Biochemist: The target is a plasmid stabilization protein from Methanomicrobia, possibly a single domain of it, and the site spans helices and neighbouring strands.

Target sequence: MQSFHITFKSGVEKDLKKIAREFIPSLLEKAESLAKDPIPRDCVKISGAENYYRVRSGEYRIIYQVLRDEREVVIHYIRHRRVVYRHF

Starting nanobody, numbered sequentially along the chain: EVQLVESGGGLVQPGGSLRLSCAASGRIFRVVWPGWFRQAPGKGRELVASILAPGDKPYYPDSVEGRFTISRDNAKRMVYLQMNSLRAEDTAVYYCAALFYPSSDRLYLYWGQGTQVTVSS

Folding the sequences together gives this model.
Amino acid sequence: MQSFHITFKSGVEKDLKKIAREFIPSLLEKAESLAKDPIPRDCVKISGAENYYRVRSGEYRIIYQVLRDEREVVIHYIRHRRVVYRHF
Amino acid sequence: EVQLVESGGGLVQPGGSLRLSCAASGRIFRVVWPGWFRQAPGKGRELVASILAPGDKPYYPDSVEGRFTISRDNAKRMVYLQMNSLRAEDTAVYYCAALFYPSSDRLYLYWGQGTQVTVSS
């Protein structure tokens, strides 16, 4: 099975500015791992949003969408777990 | 097609210096985050320098702070890593990586092929 293609929404640029710099490499690696396994056992499907999922990496959450026809995983947000926000 | 190509690695004595270069080619609208990583045999990949936006303060882990300097030349699409006061424990394959826009609405992450740095007597 062909791997998925990983892309990031422009909002992730702003998210990265808020992330402690030492965690950025592991977050990018976690996002890239979704290319081989877009729905890993540790993901959570987000209710109320079609094809949206969440995975954990340390204190952070990666919110992404799986586009099966395009063979694409779109990373929408990378946010700290303490950020209680209307999106997740 | 976007490519990142590292150069400038080699063999150097302890206390020496090397300057690594990362050349970006292909369709790139804007680079958001350039970074340098290294991987020693049997170890995980470690960030050694990064910068988020032009004018932002660079980030360095304690292991290289004061010895390594990241810089960029946007006109030439180049990112550099100046490595001074090299130690045996700096021996690794060094990779550049970049998160960039090829167009206006999506970011992509690319890694270079790596360049070997060996610090030995």

Structural biologist: The site mixes nonpolar residues, including F8, L16, P25 and L28, with charged ones such as E13, K17, R21 and E32. All structures and binding outcomes here are predictions, with no affinity measurements behind them. Each mutant is built on, and compared with, the incumbent, the best design so far.

Biochemist: What happens to binding if we go with W33V in CDR1?

Structural biologist: It is predicted to get much weaker. The tryptophan rests against target L28, whereas valine only grazes target L16. It is probably too short to cover that nonpolar surface.

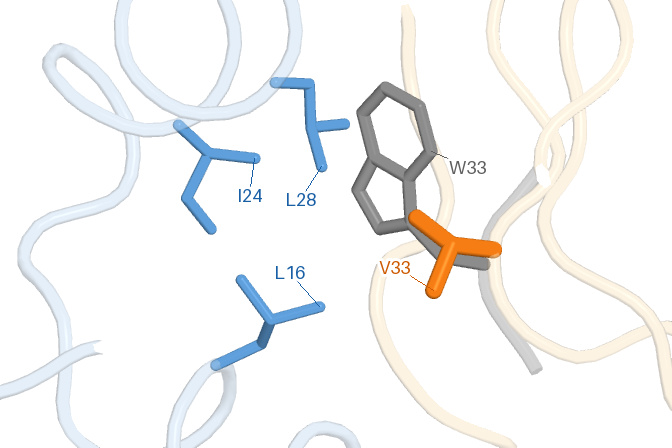
W33V near target L16, I24 and L28, with the old side chain gray, the new one orange and target residues blue. The close-ups each come from a single predicted structure, whose polar contacts are dashed; only those that persist from model to model count as bonds in the text.

Biochemist: Does Y59I+R106A weaken or strengthen binding?

Structural biologist: It weakens predicted binding. In CDR2, isoleucine keeps the tyrosine's contact with target R21 but loses E22. In CDR3, alanine gives up arginine's hydrogen bond to target T7, contact with V74 and salt bridge with E72. The binder's L52 and W111 also lose contacts. Either substitution could be responsible.

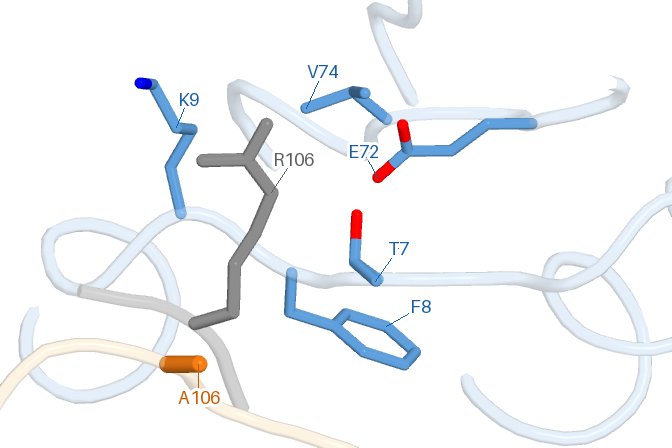
R106A beside target T7, K9, E72 and V74.

Biochemist: What's the expected effect of L107M in CDR3?

Structural biologist: Positive. Methionine keeps leucine's backbone hydrogen bond and contact with target F8, and also reaches V12 and E13. Its longer, flexible chain seems to fill the space better, although the binder's K57 and Y59 each loosen their hold. This becomes the incumbent.

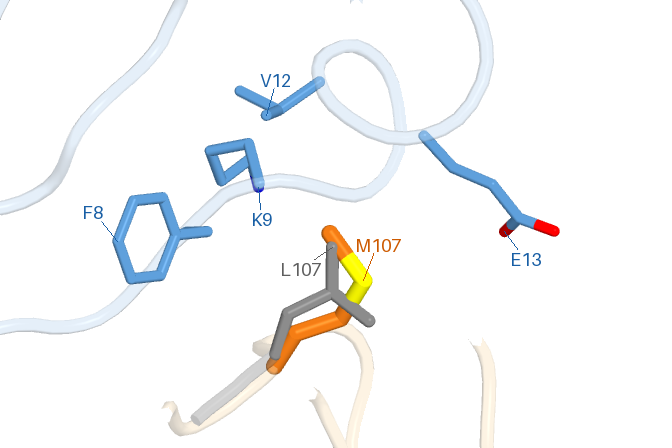
L107M beside target F8, V12 and E13.

Biochemist: Identify the impact of L52K in CDR2 on binding strength.

Structural biologist: Predicted strength drops sharply. Leucine lies against target L16, K17 and R21, while the lysine mutant cannot be placed reliably. A positive charge plausibly sits badly between a nonpolar residue and basic neighbours.

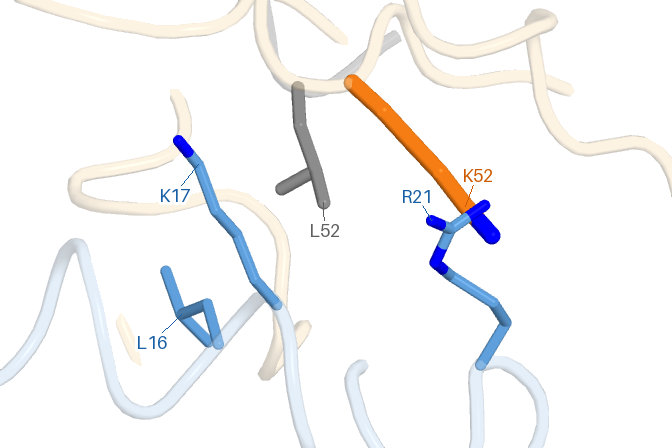
L52K laid onto the earlier design's pose, near target L16, K17 and R21.

Biochemist: Does K57F in CDR2 make this binder stickier?

Structural biologist: No, less sticky in the prediction. The incumbent's lysine only brushes target R21, while the phenylalanine makes a backbone hydrogen bond to it. That apparent gain leaves the decline unexplained.

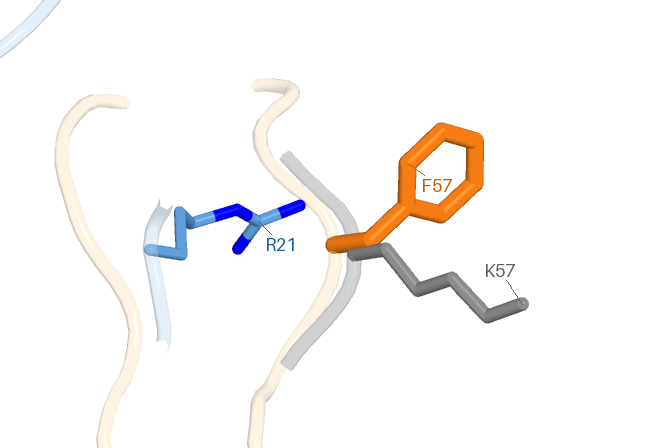
K57F near target R21, with the old binder laid onto the new pose.

Biochemist: What happens with D105N+L109K, both in CDR3?

Structural biologist: Predicted binding gets far weaker, and no dependable complex emerges. D105 forms a salt bridge with target K9, and L109 nestles against target F8, L28 and E32. Neutralizing the aspartate and putting charge into a largely nonpolar spot could each hurt, but their shares can't be separated.

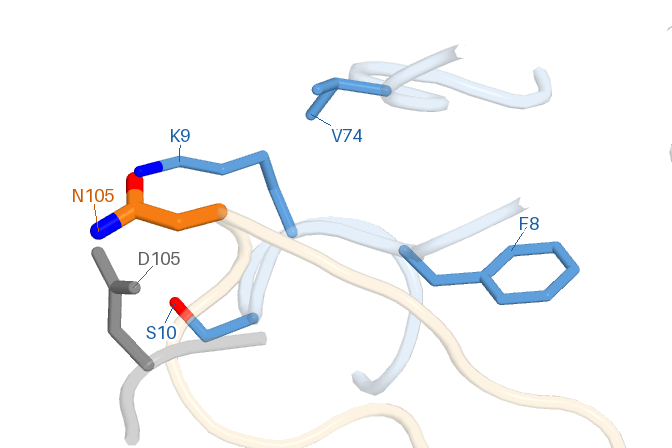
D105N laid onto the earlier design's pose, near target F8, K9 and S10.

Biochemist: Does R30Q+V32L in CDR1 strengthen or weaken it?

Structural biologist: It is predicted to weaken it. Glutamine loses arginine's salt bridge with target E13, while leucine touches E13 as valine does. Elsewhere, binder L47 gains target R21 and binder L52 loses L16. The missing charge pair is a plausible cause, though the leucine may contribute.

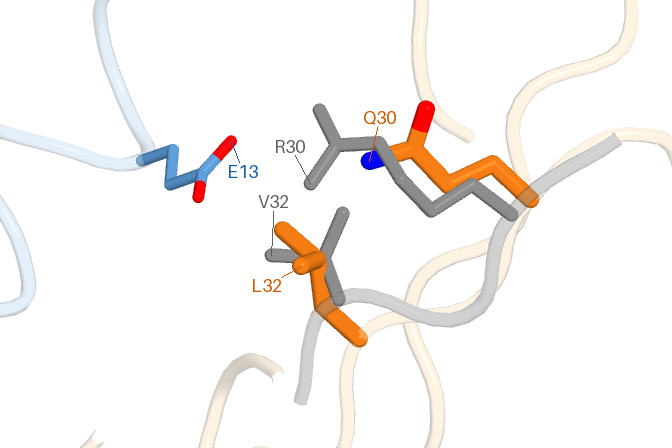
R30Q+V32L beside target E13.

Biochemist: What's the predicted effect of L52H?

Structural biologist: Negative. Histidine keeps target K17 and R21, even hydrogen bonding to R21, but lets go of L16. Binder W33 also trades target L28 for R21. The polar gain apparently doesn't repay the lost nonpolar contact.

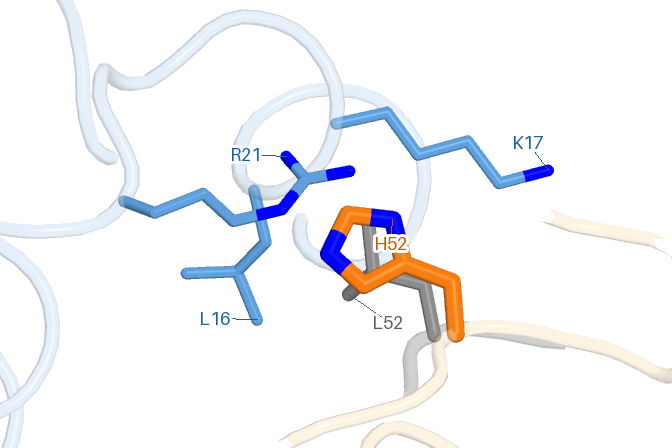
L52H beside target L16, K17 and R21.

Biochemist: What impact does G55D in CDR2 have on binding strength?

Structural biologist: Computed strength increases. Glycine makes no lasting contact, whereas aspartate forms a salt bridge with target R21, so an acid seems to suit this basic patch. Binder Y59 regains target E22, Y101 shifts from target S10 onto E13, and R106 loses its hydrogen bond to target T7. The incumbent now carries L107M+G55D.

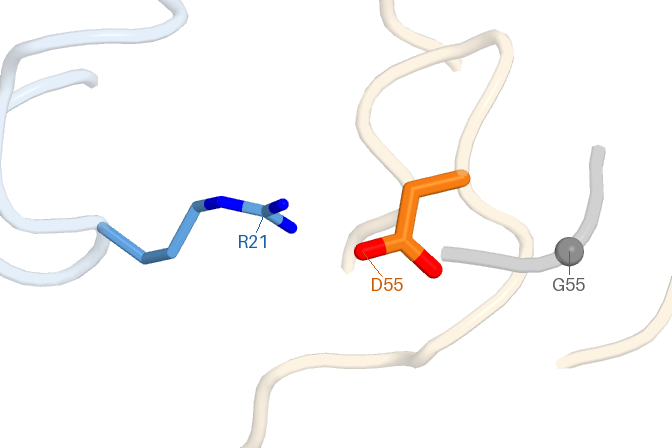
G55D near target R21, with the old binder laid onto the new pose.

Biochemist: Is the binder stickier with S104P in CDR3?

Structural biologist: No, it's predicted to be about equally sticky. Neither serine nor proline engages the target, which may explain the tolerance. Binder R106 recovers its hydrogen bond to target T7, but the incumbent stays.

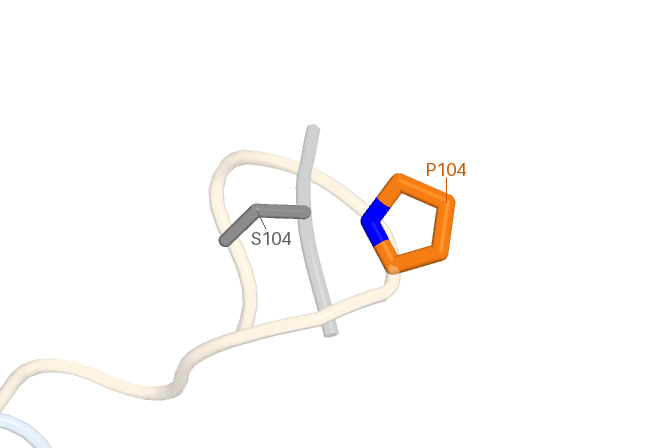
S104P, with no target residue close enough to draw.

Biochemist: What happens if we go with P54S in CDR2?

Structural biologist: Nothing really; predicted binding is roughly unchanged. Serine settles against target K17, which proline only skims, and binder R106 again bonds to target T7. These additions seem to matter little, and we keep proline.

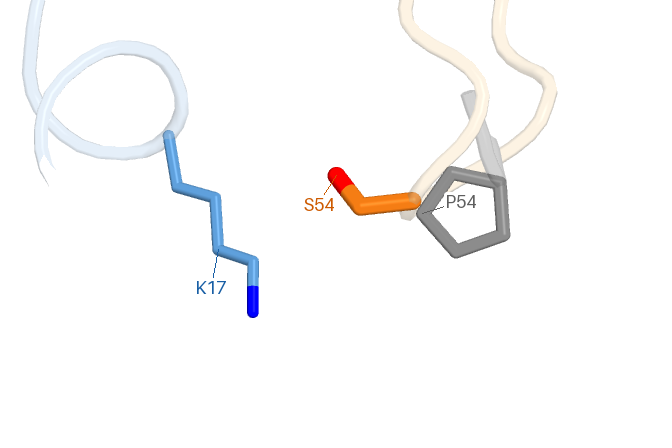
P54S beside target K17.

Biochemist: Does L52M weaken or strengthen binding?

Structural biologist: It weakens it greatly in the prediction. Methionine keeps target L16 and K17 but loses R21, and the salt bridge from binder D55 to R21 disappears. Being nonpolar is apparently not enough here; leucine's branched shape may matter.

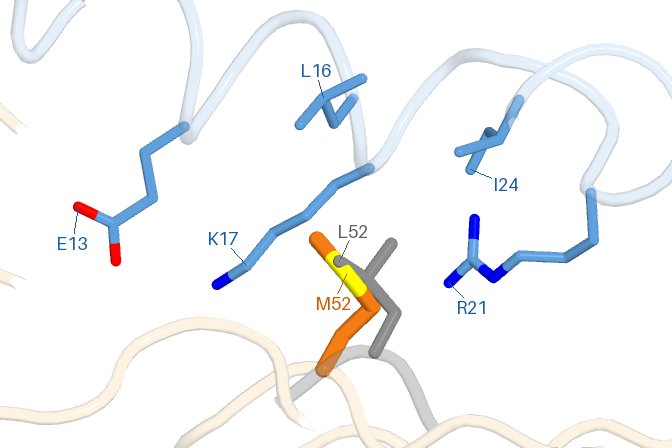
L52M among target L16, K17, R21 and I24.

Biochemist: And the expected effect of Y108Q in CDR3?

Structural biologist: Negative. Tyrosine lies against target T7, while glutamine turns to H5 and hydrogen bonds there, and binder Y101 regains target S10. A broad ring over the strand may be worth more than that polar link.

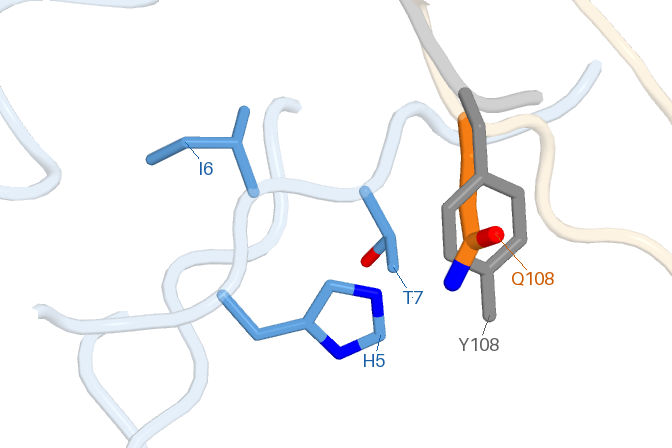
Y108Q beside target H5, I6 and T7.

Biochemist: Identify the impact of L52Y.

Structural biologist: Predicted binding strength decreases. Tyrosine keeps target K17 and hydrogen bonds to E13, but abandons L16 and R21. Binder W33 moves from target L28 toward L16 and R21, while D55 loses its salt bridge and Y59 its contact with target E22. The ring probably disturbs its neighbours' fit.

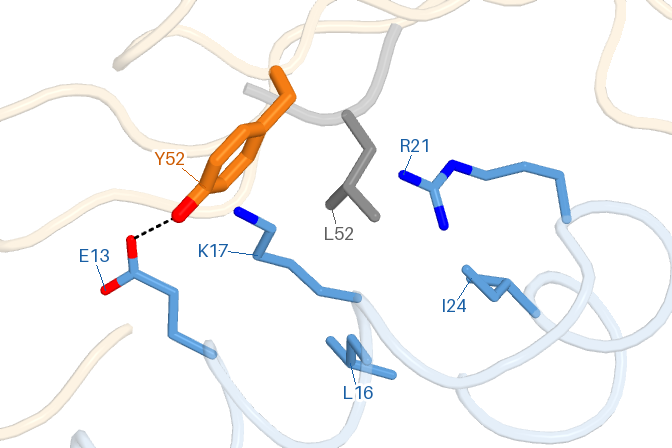
L52Y among target E13, L16, K17 and R21.

Biochemist: Does L52F+Y108W make it stickier?

Structural biologist: No, far less sticky by prediction. Phenylalanine keeps target L16 and reaches I24 but drops K17 and R21, and binder W33 loses I24. Tryptophan keeps target T7 and adds H5. The earlier mutants make position 52 the suspect, but neither substitution is isolated.

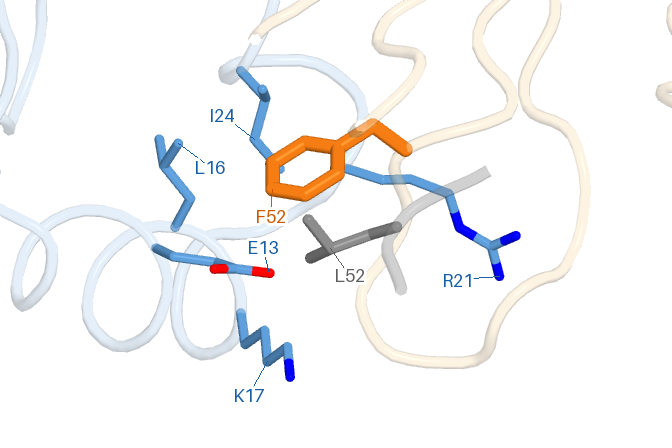
L52F among target L16, K17, R21 and I24.

Biochemist: What happens with P34D+F100A, in CDR1 and CDR3 respectively?

Structural biologist: Predicted binding improves. Neither position holds the target before or after, though binder L109 gains contact with target L28. The loops may settle differently, but the contacts offer little explanation, and neither substitution can take sole credit. Both join L107M+G55D in the incumbent.

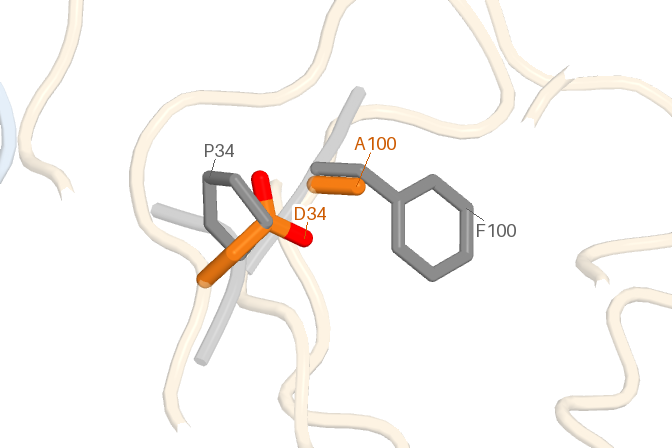
P34D+F100A, with no target residue close enough to draw.

Biochemist: Does V32K in CDR1 strengthen or weaken binding?

Structural biologist: It weakens computed binding. Lysine keeps valine's contact with target E13 and adds a salt bridge, so the contacts don't account for it. Perhaps a long, charged side chain is crowded where binder R30 and Y101 already engage E13.

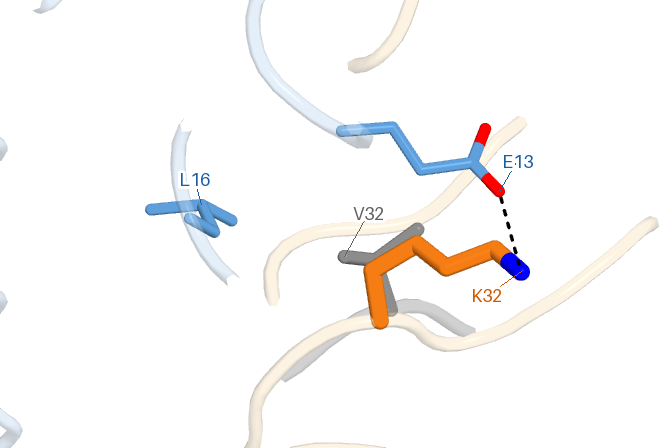
V32K beside target E13 and L16.

Biochemist: What's the predicted effect of Y101R+R106N in CDR3?

Structural biologist: Neutral. At 101, arginine replaces tyrosine's hydrogen bond to target E13 with a salt bridge and touches S10. At 106, asparagine keeps target T7, loses V74 and the E72 salt bridge, and hydrogen bonds to K9, where arginine brings a like charge close. Small shifts occur elsewhere, and the incumbent stands.

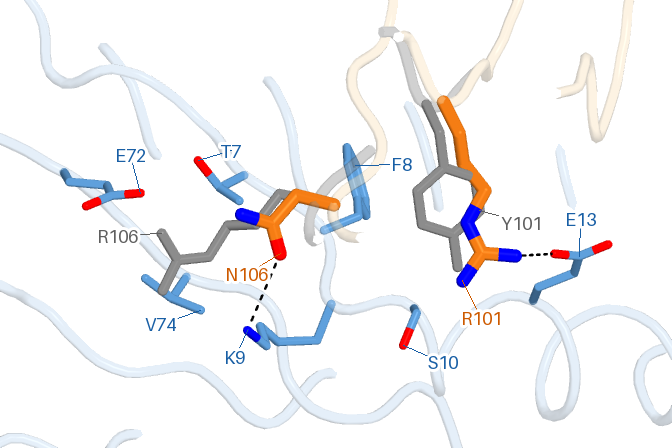
Y101R+R106N near target T7, K9, S10, E13 and E72.

Biochemist: What impact does R106N have by itself?

Structural biologist: Predicted strength is essentially unaffected. Asparagine makes the same exchange, and binder L52 gains target I24. The bond to target K9 and relief from repulsion may offset losing E72. This also suggests Y101R adds little alongside it. The incumbent is unchanged.

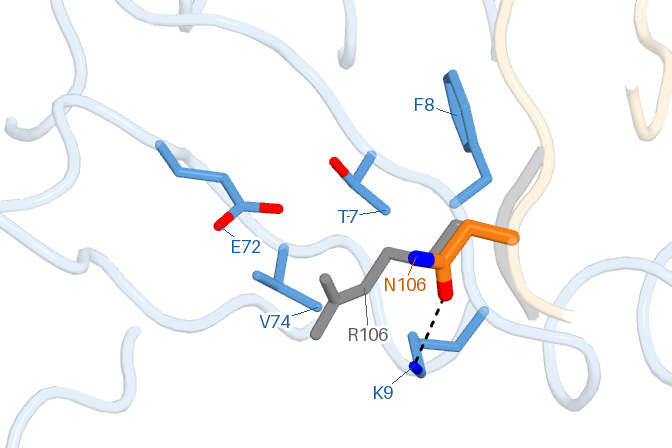
R106N beside target T7, K9, E72 and V74.

Biochemist: Which design comes out best overall?

Structural biologist: The one carrying P34D+G55D+F100A+L107M. It is predicted to bind far better than the start, with a confidently modelled interface.

Final sequence: EVQLVESGGGLVQPGGSLRLSCAASGRIFRVVWDGWFRQAPGKGRELVASILAPDDKPYYPDSVEGRFTISRDNAKRMVYLQMNSLRAEDTAVYYCAALAYPSSDRMYLYWGQGTQVTVSS

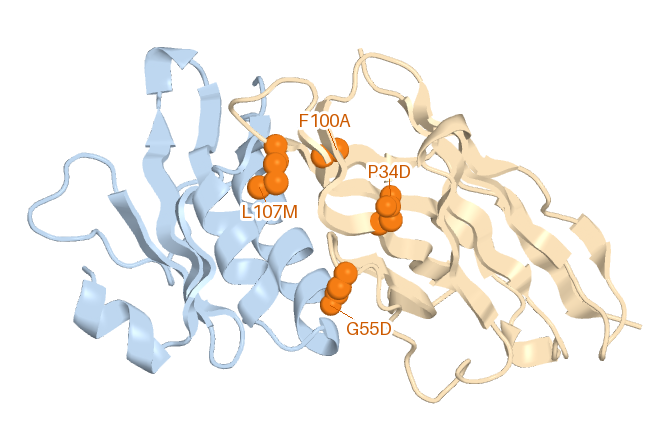
The whole final complex, with the target pale blue, the binder pale orange and side chains that differ from the start as orange spheres.

Biochemist: So what does this target want from a binder?

Structural biologist: The predictions favor well-fitted nonpolar side chains: tryptophan at 33 against target I24 and L28, leucine at 52 against L16, and methionine at 107 against F8, V12 and E13, with its backbone bonded to F8. Tyrosine at 108 covers target T7, and leucine at 109 meets L28 and E32. Framework F37 and L47 flank target P25.

Around these, the modelled binder offers R30 and Y101 to target E13, K57 and Y59 to R21, R45 to E29, and W111 to E32. Aspartate is favored at 55, although its salt bridge with target R21 is not among the final contacts, and so is P34D+F100A as a pair. Positions 54, 104 and 106 tolerate serine, proline and asparagine respectively.

The predictions argue against replacing L52, shrinking W33, combining D105N+L109K, or choosing lysine at 32, phenylalanine at 57 or glutamine at 108. An extra hydrogen bond or salt bridge is no guarantee here, and preserving the nonpolar fit appears to come first.